# Fitting an antibody to the helices of a MarR-type domain

The surface covered by this antibody Fv was mostly helical, with leucines, a valine and an isoleucine forming a greasy patch bordered by polar side chains. It belongs to an HTH marR-type domain-containing protein from Arthrobacter.

Target sequence: MDAGLQGSGSQQALRLRNVSALLKDSEQNGPATQRQLSLRTGLSQATVSNLVKILVANQQATTEPTISSGRRATLVSAVAP

Starting antibody: VH: QVQLVQSGAEVKKPGSSVKVSCKASGGSIRRDVVSWVRQAPGQGLEWMGWIISIFDMTNYAQKFQGRVIITADESSNTAYMELNSLKSEDTAVYYCAKSPIGDTRRSPPGHGGAFDIWGQGTMVTVSS VL: DIVLTQTPLSLPVSLGDQASISCRSSQSLLEGIGNTFLHWYLQKPGQSPKLLIYKVSNRASGVPDRFSGSGSGTDFTLKISRVEAEDLGVYFCSQSLFILLITFGAGTKLELK

Modelled complex:
Amino acid sequence: MDAGLQGSGSQQALRLRNVSALLKDSEQNGPATQRQLSLRTGLSQATVSNLVKILVANQQATTEPTISSGRRATLVSAVAP
Amino acid sequence: QVQLVQSGAEVKKPGSSVKVSCKASGGSIRRDVVSWVRQAPGQGLEWMGWIISIFDMTNYAQKFQGRVIITADESSNTAYMELNSLKSEDTAVYYCAKSPIGDTRRSPPGHGGAFDIWGQGTMVTVSS
Amino acid sequence: DIVLTQTPLSLPVSLGDQASISCRSSQSLLEGIGNTFLHWYLQKPGQSPKLLIYKVSNRASGVPDRFSGSGSGTDFTLKISRVEAEDLGVYFCSQSLFILLITFGAGTKLELK
């Protein structure tokens, strides 16, 4: 294991790790709201929101508005390859 | 068909700044990833950063963080790249390039961030 | 950072030859279950780069079928079945891992013997 990766703290390395984890969760567990993704991944809702935008920009995810627990939410779905 | 037309060549002194424009025609850049890529004479391609206007997001390569500013003006359909504190090694052709963000439900297969449209390039020369 | 290593750096050919260009990534480019965001560009002399192949093996619009891409994980290949004069120039591989890290190989110059 490359110890430098664990200790680097690079913002880009962290973003890459987090976006990869988010995509993996979406592919394995199916569509989920951003709040559900936050709970399942342990990432903050702000982080999830930004990473979802990156996935949408790269055409790896889609979003649509939905209602969850009586509140407006954003449903996130991974794009099948 | 979308085209990207860039501003003309510039000659700059060390320590100054340059701002290159990239005007799109034939379609809006609002829902595109617009990137800036440079190429020093006789060298390869180096990605500098991008802007995604619809998300109000920018992302910069670590090498250029703190020196590059990428903006867009939707009313003129133009993206800009400003590079500050110029040095001789910043002499290069600067390209804008873009890839579309797909729509939500019925996007054709995407290019995965591949740059399908490139501007013609802008030569920036930094010399004393 | 992700390093893309292209070989060869210079590839002299005769017209009609088959050509093969390699691109090796310092780490896997597989994103999620099945996407690999490895692309190929051609830059002809005096021109901007143009997209040839996206996502390993998909030809961009207008690209002749003599161009093909293949590979997975860390090893990728661009092949030209019969080189024509308009194919001469510098070929770059590029990766766009989640569009967060976009890098290019150093280029392979396809030139006449």
């Amino acid at each position: 294991m490359d110890a430098g990766l664990q200790g680097s703290g690079s913002q880009q390395a962290l973003r890459l790790r987090n976006v990869s984890a988010l995509l993996k969760d979406s592919e394995q567990n199916g569509p989920a709201t951003q709040r559900q993704l936050s709970l399942r991944t342990g990432l903050s809702q702000a982080t999830v929101s930004n990473l979802v935008k990156i996935l949408v920009a790269n055409q790896q995810a889609t979003t649509e508005p939905t209602i969850s627990s009586g509140r407006r939410a954003t449903l996130v779905s991974a794009v099948a390859p | 068909q979308v085209q990207l037309v860039q501003s003309g060549a510039e000659v700059k002194k060390p320590g100054s700044s340059v701002k290159v424009s990239c005007k799109a025609s034939g379609g809006s850049i609002r829902r595109d990833v617009v990137s800036w890529v440079r190429q020093a004479p006789g060298q390869g391609l180096e990605w500098m950063g991008w802007i995604i206007s619809i998300f109000d997001m920018t992302n910069y390569a670590q090498k250029f963080q703190g020196r590059v500013i990428i903006t867009a003006d939707e009313s003129s359909n133009t993206a800009y790249m400003e590079l500050n504190s110029l040095k001789s090694e910043d002499t290069a052709v600067y390209y804008c390039a873009k890839s579309p963000i797909g729509d939500t439900r019925r996007s054709p297969p995407g290019h995965g961030g591949a740059f399908d449209i490139w501007g013609q390039g802008t030569m920036v020369t930094v010399s004393s | 950072d992700i390093v893309l290593t292209q070989t060869p750096l210079s590839l002299p050919v005769s017209l009609g030859d088959q050509a093969s260009i390699s691109c090796r990534s310092s780490q896997s480019l597989l994103e999620g279950i099945g996407n690999t965001f490895l692309h190929w560009y051609l830059q002809k002399p005096g021109q901007s780069p143009k997209l040839l192949i996206y996502k390993v093996s998909n030809r961009a619009s207008g690209v002749p079928d003599r161009f093909s891409g293949s590979g997975s994980g860390t090893d990728f290949t661009l092949k030209i079945s019969r080189v024509e004069a308009e194919d001469l120039g510098v070929y770059f591989c590029s990766q766009s891992l989640f569009i967060l890290l976009i890098t290019f190989g150093a280029g392979t110059k396809l030139e006449l013997k």

All structures and effects described here came from a structural model and are plausible predictions, untested by experiment. Antibody residues are marked heavy or light and numbered sequentially along each chain; unmarked residues are the target's. Each mutant was built on, and compared with, the current lead, meaning the best design up to that point.

## The hydrophobic patch and its border

The mutant heavy M57->F / heavy P100->L / light L101->K was a far poorer predicted binder. Heavy M57 had rested against target K53 and I54, heavy P100 had made a backbone hydrogen bond to Q59, and light L101 had grazed Q12 and L16. The mutant could not be placed reliably, leaving the culprit unknown.

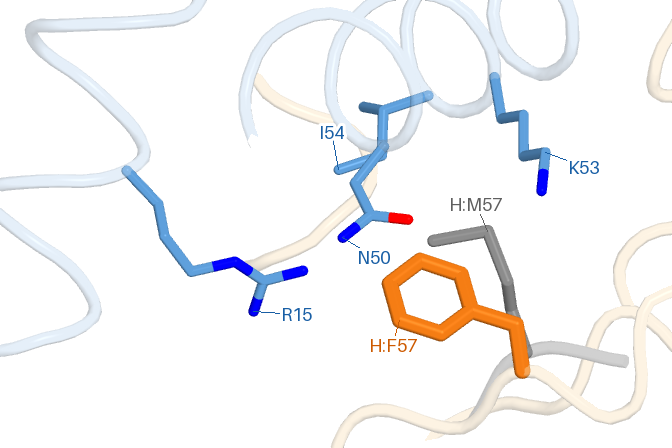
Heavy M57->F is overlaid on the earlier pose near target R15, N50, K53 and I54, with the old side chain gray, the new one orange and the target's residues blue. Throughout, dashed lines are the polar contacts of just the one model drawn; some don't hold up in repeat predictions, and the text doesn't count them.

Light L97->V / F98->V / L101->G was predicted to impair binding severely. Light F98 had spanned target V19, S20, L23, L55 and Q60, while light L97 covered L16. All three mutations shortened side chains, and no dependable pose remained, perhaps because light CDR3 could no longer fill the patch.

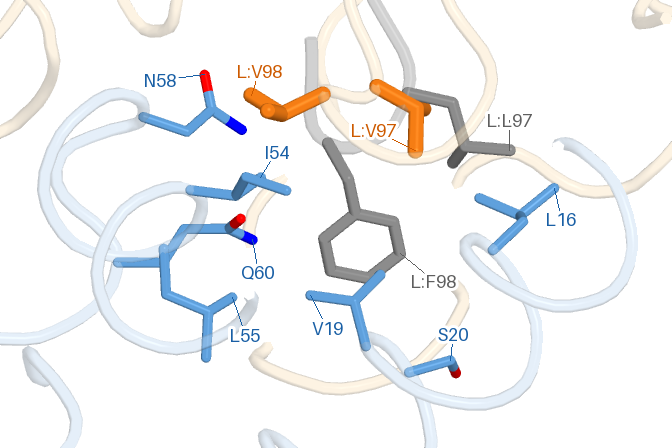
Light F98->V / L97->V is overlaid on the earlier pose near target L16, V19, L55 and Q60.

Heavy G102->L / T104->F / H111->T was predicted to be very harmful. These CDR3 residues had only brushed target Q59, T62 and T63, so their contacts did not explain why the mutant lacked a convincing pose.

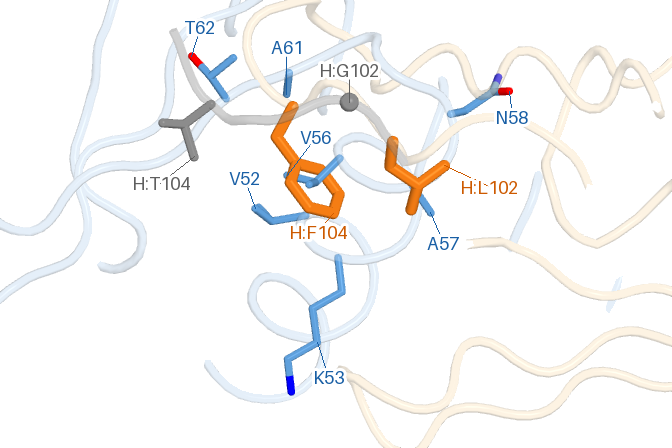
Heavy T104->F / G102->L is overlaid on the earlier pose near target V56, A57 and T62.

Heavy P100->Q / H111->T gave a poorer predicted binder. Both positions kept their contacts with target Q59, and light S96 gained a backbone hydrogen bond to N58. However, heavy F55 left V56 and light E31 lost its hydrogen bond to Q60, suggesting an indirect cost through loop shape.

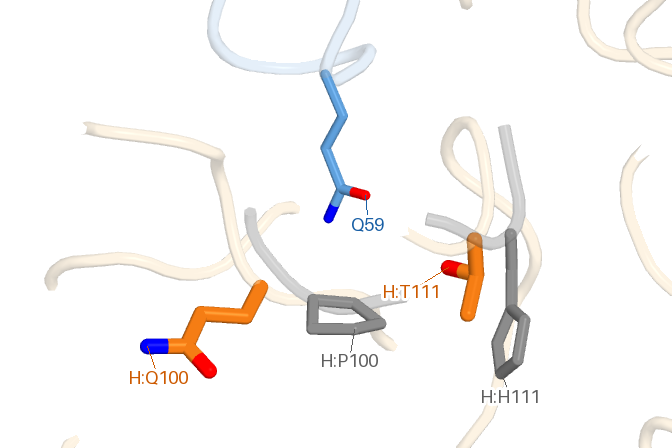
Heavy P100->Q / H111->T is shown beside target Q59.

Heavy T104->S / light I33->K was predicted to be harmless, without being helpful. The serine still skimmed target T62. The lysine preserved the contacts with E27 and added a hydrogen bond to its backbone, while heavy N59 and heavy Y60 gained bonds to Q12. Hydrogen bonds often just replace bonds to water, which may be why these brought no advantage. The starting design remained the current lead.

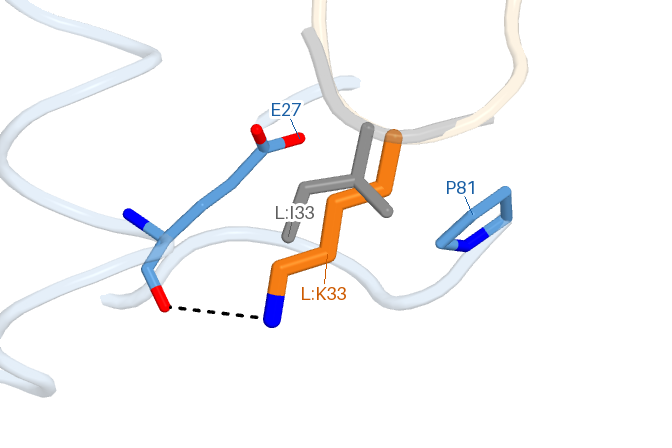
Light I33->K is shown with target E27 and P81.

Heavy I52->L / light F98->Y was predicted to impair binding greatly. Heavy I52 had lain at the fringe of target A57, whereas light F98 sat on the hydrophobic patch. No reliable pose emerged. Burying a tyrosine hydroxyl there could be costly, although the heavy mutation may also have contributed.

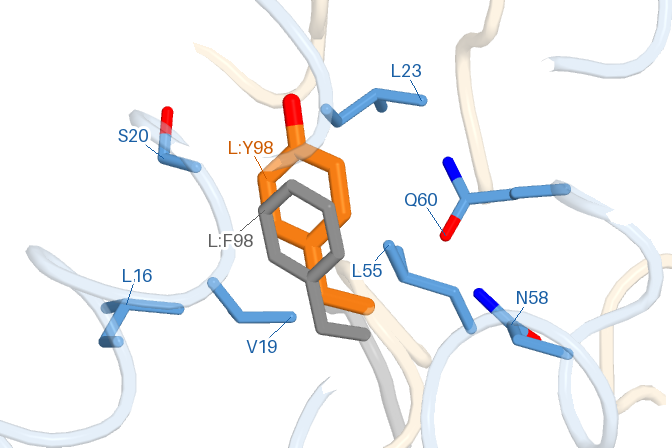
Light F98->Y is overlaid on the earlier pose among target V19, S20, L23, L55 and Q60.

A much poorer predicted binder came from heavy I101->F / light F37->L. Heavy I101 had leaned on target A57, and light F37 on N58 and Q60. Enlarging one side chain while shrinking the other may have spoiled the fit around this helix end, but the mutant's placement was too uncertain to tell.

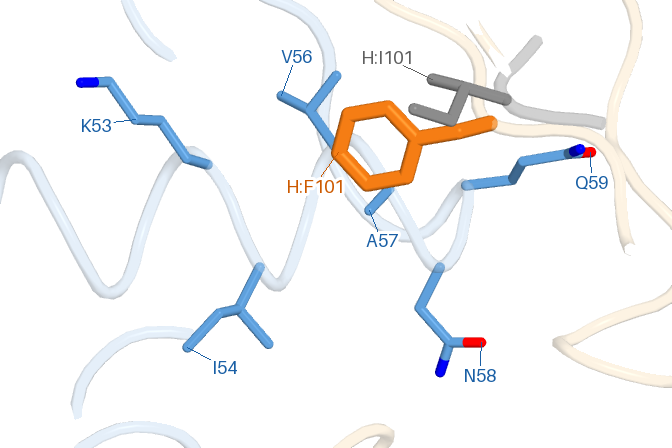
Heavy I101->F is overlaid on the earlier pose near target V56, A57 and N58.

## The helix flanks

Heavy S99->F / light G32->L was predicted to improve binding and became the current lead. Light G32 had scarcely reached target L23 and E27, but the leucine lay against S20 and K24. Heavy F99 made a glancing contact with A57, where serine had made no steady one. Elsewhere, heavy G102 gained a backbone hydrogen bond with V56 as heavy F55 left that residue, and light I33 traded its bond to E27 for packing on L23. Added nonpolar coverage plausibly helped, though neither mutation was tested alone.

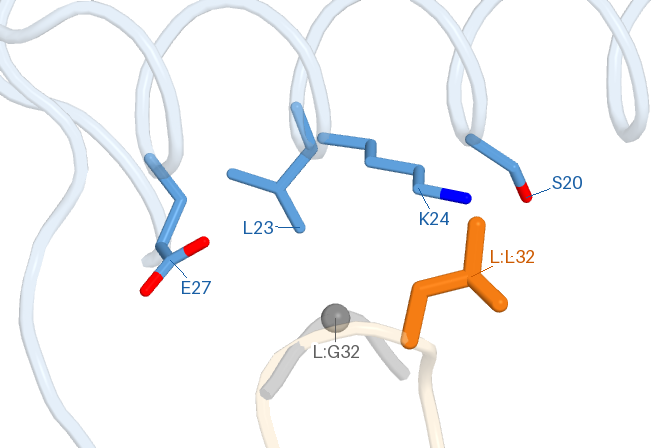
Light G32->L is shown with target S20, L23, K24 and E27.

Heavy G113->H / light I33->N was predicted to be strongly harmful. Heavy G113 had formed a backbone hydrogen bond to target N58, and light I33 had covered L23 and E27. The mutant found no trustworthy pose. Since light position 33 had earlier accepted lysine, crowding by the histidine is a reasonable, unproven suspicion.

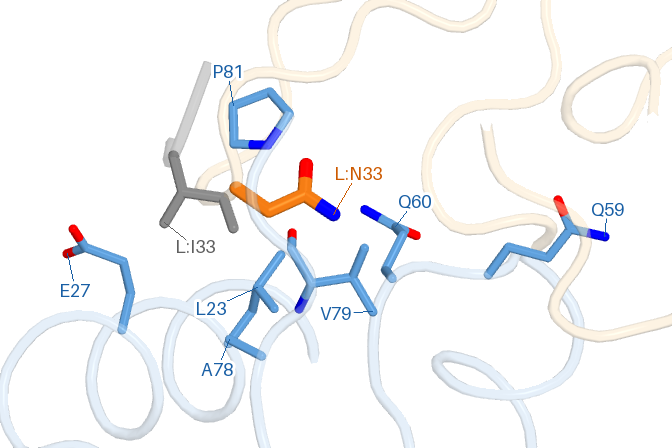
Light I33->N is overlaid on the earlier pose near target L23, E27 and Q60.

With heavy F55->I / light I99->P, the antibody was a far poorer predicted binder. The original residues had pressed against target K53 and N58, respectively, and the new complex could not be modelled with confidence. Either losing the aromatic ring or constraining the light CDR3 backbone could have been responsible.

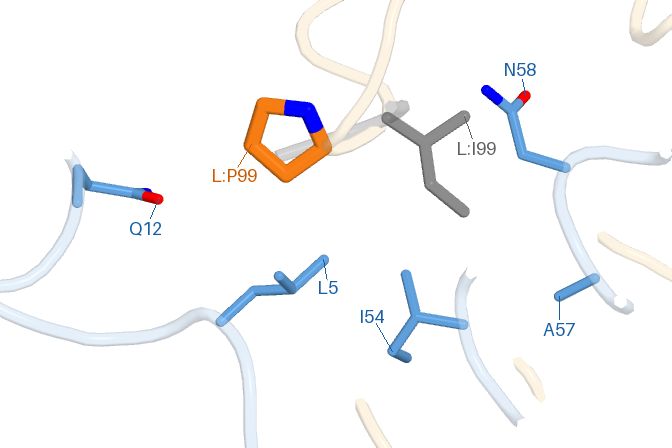
Light I99->P is shown with target Q12, I54, A57 and N58.

## The polar end of the helix

Heavy G112->P / light S96->N was predicted to be helpful, and both mutations joined the current lead. Each old residue had merely grazed target N58. Now the proline ring rested on N58 and Q59, and the asparagine hydrogen-bonded to N58, a natural pairing of amides. Heavy F55 regained V56 and light I33 reached K24, although heavy G110 lost its bond to Q59. A closer fit around N58 probably explained the pair's benefit.

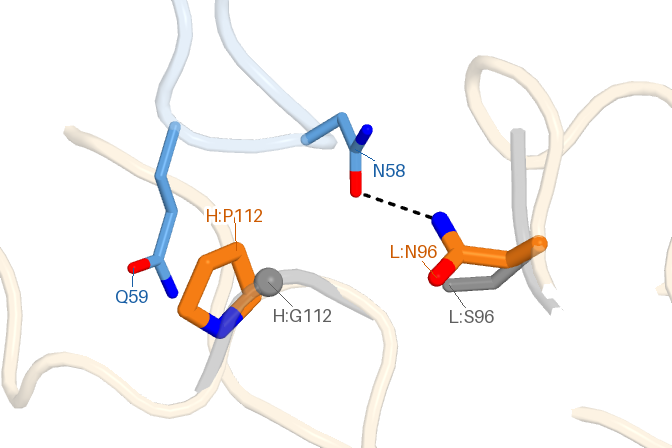
Heavy G112->P / light S96->N is shown beside target N58 and Q59.

Heavy G102->P / light I33->V / light L38->R made a better predicted binder and was carried forward. The proline, which has no backbone NH, gave up glycine's hydrogen bond with target V56 and settled against Q59. Neither new light residue touched the target steadily, so the hold of light I33 on L23, K24 and E27 was gone. Light F37 gained packing on N58 and light I99 on I54, while hydrogen bonds from heavy G113 and light E31 disappeared. These mixed changes offered no clear explanation, though a stiffer heavy CDR3 is one possibility.

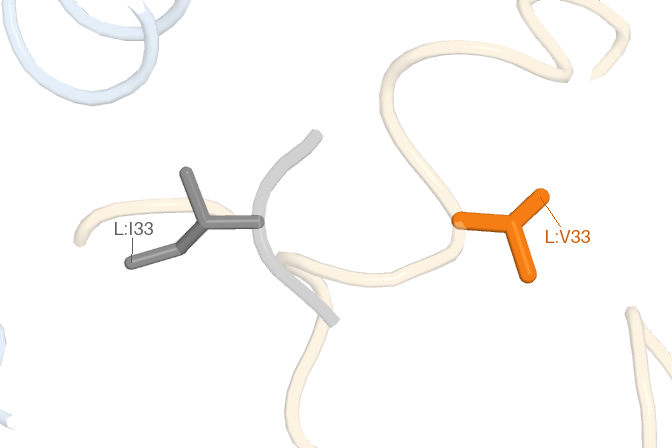
Light I33->V is shown with the old binder overlaid on the new pose and no target residue close enough to draw.

Heavy D56->E / P102->R left predicted binding about the same and was not kept. Neither acid at heavy position 56 engaged the target steadily. The arginine touched Q59 less than proline had, but heavy T104 moved against Q59 and heavy R105 bonded to the backbone of T63, possibly compensating.

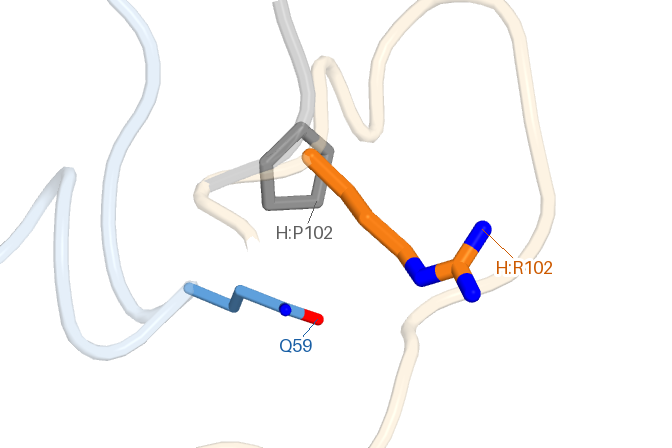
Heavy P102->R is shown beside target Q59.

## The arginines and neighbouring surfaces

Heavy N59->S / light E31->W was predicted to be neutral, so the current lead stood. A hydrogen bond from heavy N59 to target R15 and a salt bridge from light E31 to R17 were lost. The tryptophan instead spread over L16, R17 and S20, with a backbone hydrogen bond to S20, apparently an even trade.

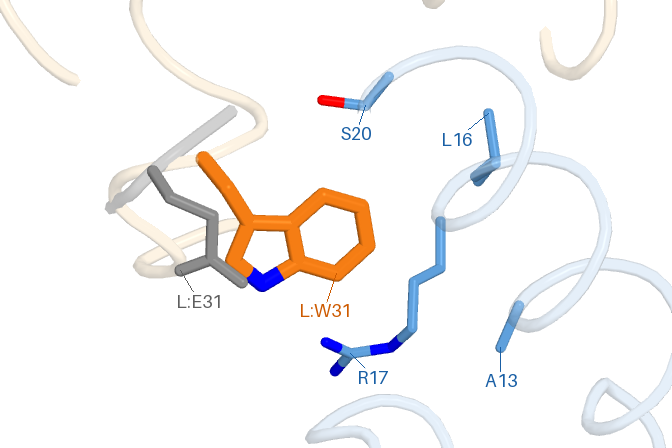
Light E31->W is shown with target A13, L16, R17 and S20.

Heavy F55->L / heavy F99->I / light L97->I was predicted to impair binding sharply. Heavy L55 held target K53 but missed V56, heavy I99 had no steady contact, and light I97 still met L16. Both heavy P112 and light N96 lost their hold on N58, suggesting that swaps among hydrophobic residues can disturb the fit elsewhere.

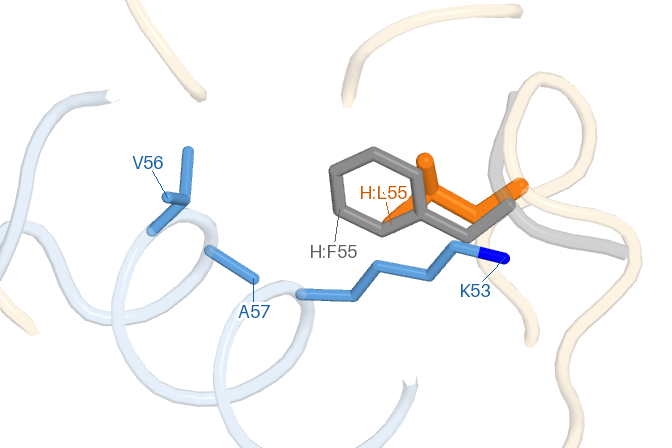
Heavy F55->L is shown with target K53, V56 and A57.

Heavy N59->D / light I99->P was a far poorer predicted binder. The aspartate formed a salt bridge with target R15, but the pose shifted. Light P99 lay on R15 and L16, whereas isoleucine had covered I54 and N58. Light L97 lost L16, light F98 lost S20 and heavy F55 lost V56. Both mutants containing this proline fared badly, which implicated it without isolating it.

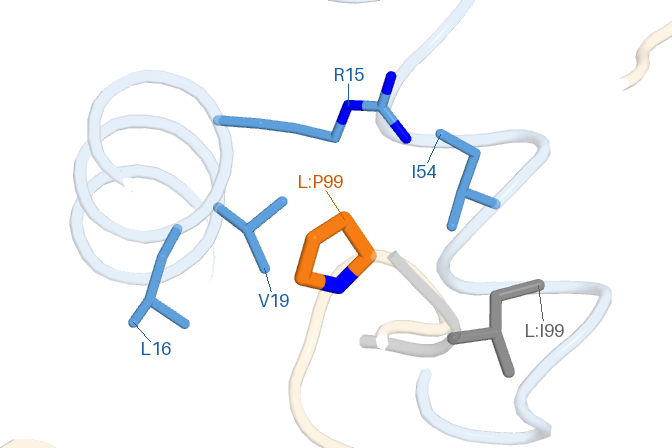
Light I99->P is shown near target R15, L16, V19 and I54, with the old binder overlaid on the new pose.

Heavy P109->R / G110->K / P112->G was predicted to be harmless but no better, and was set aside. The arginine stayed marginal to target Q59, and restoring glycine loosened the packing on N58 and Q59. The lysine exchanged a backbone bond to Q59 for contact with V79 and a hydrogen bond to the backbone of A80, while heavy H111 bonded to Q59. These gains may have offset the missing proline.

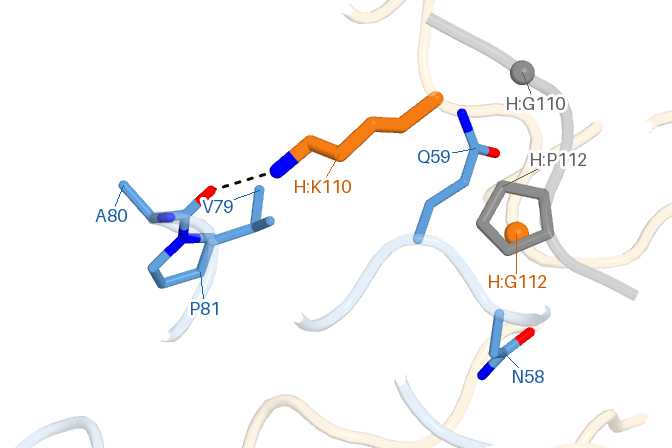
Heavy G110->K / P112->G is shown with target N58, Q59, V79 and A80.

## The interface as a whole

The best design carried heavy S99->F / G102->P / G112->P and light G32->L / I33->V / L38->R / S96->N. It was a far better predicted binder than the start, with a confidently modelled interface.

Final antibody: VH: QVQLVQSGAEVKKPGSSVKVSCKASGGSIRRDVVSWVRQAPGQGLEWMGWIISIFDMTNYAQKFQGRVIITADESSNTAYMELNSLKSEDTAVYYCAKFPIPDTRRSPPGHPGAFDIWGQGTMVTVSS VL: DIVLTQTPLSLPVSLGDQASISCRSSQSLLELVGNTFRHWYLQKPGQSPKLLIYKVSNRASGVPDRFSGSGSGTDFTLKISRVEAEDLGVYFCSQNLFILLITFGAGTKLELK

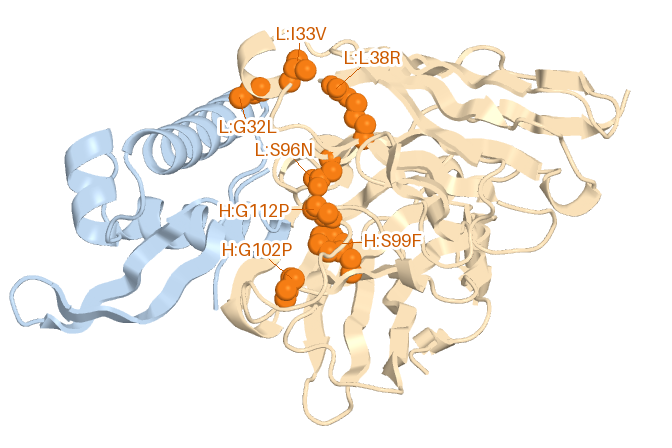
The final complex is shown with the target pale blue, the binder pale orange and the side chains that differ from the start as orange spheres.

The predictions favored a hydrophobic light CDR3, with light L97, F98, I99 and L100 covering target L16, V19, L23, I54 and L55. Alongside it, they favored aromatic heavy F55 and aliphatic heavy M57 and heavy I101 against the stretch from target K53 to A57. Around target N58, Q59 and Q60, the preferred arrangement combined an amide at light 96, an aromatic ring at light 37 and compact prolines at heavy 100, 102 and 112, although the last two were replaceable when other contacts formed. Light 31 and 33 accepted varied chemistry.

The predictions argued against valine or tyrosine at light 98, proline at light 99, aliphatic replacements for heavy F55 and histidine at heavy 113. Each was tried only alongside other mutations, so these warnings remain inferences. Overall, the favored designs preserved the hydrophobic centre and fitted more closely around its border, while an extra hydrogen bond or salt bridge was no guarantee of better predicted binding.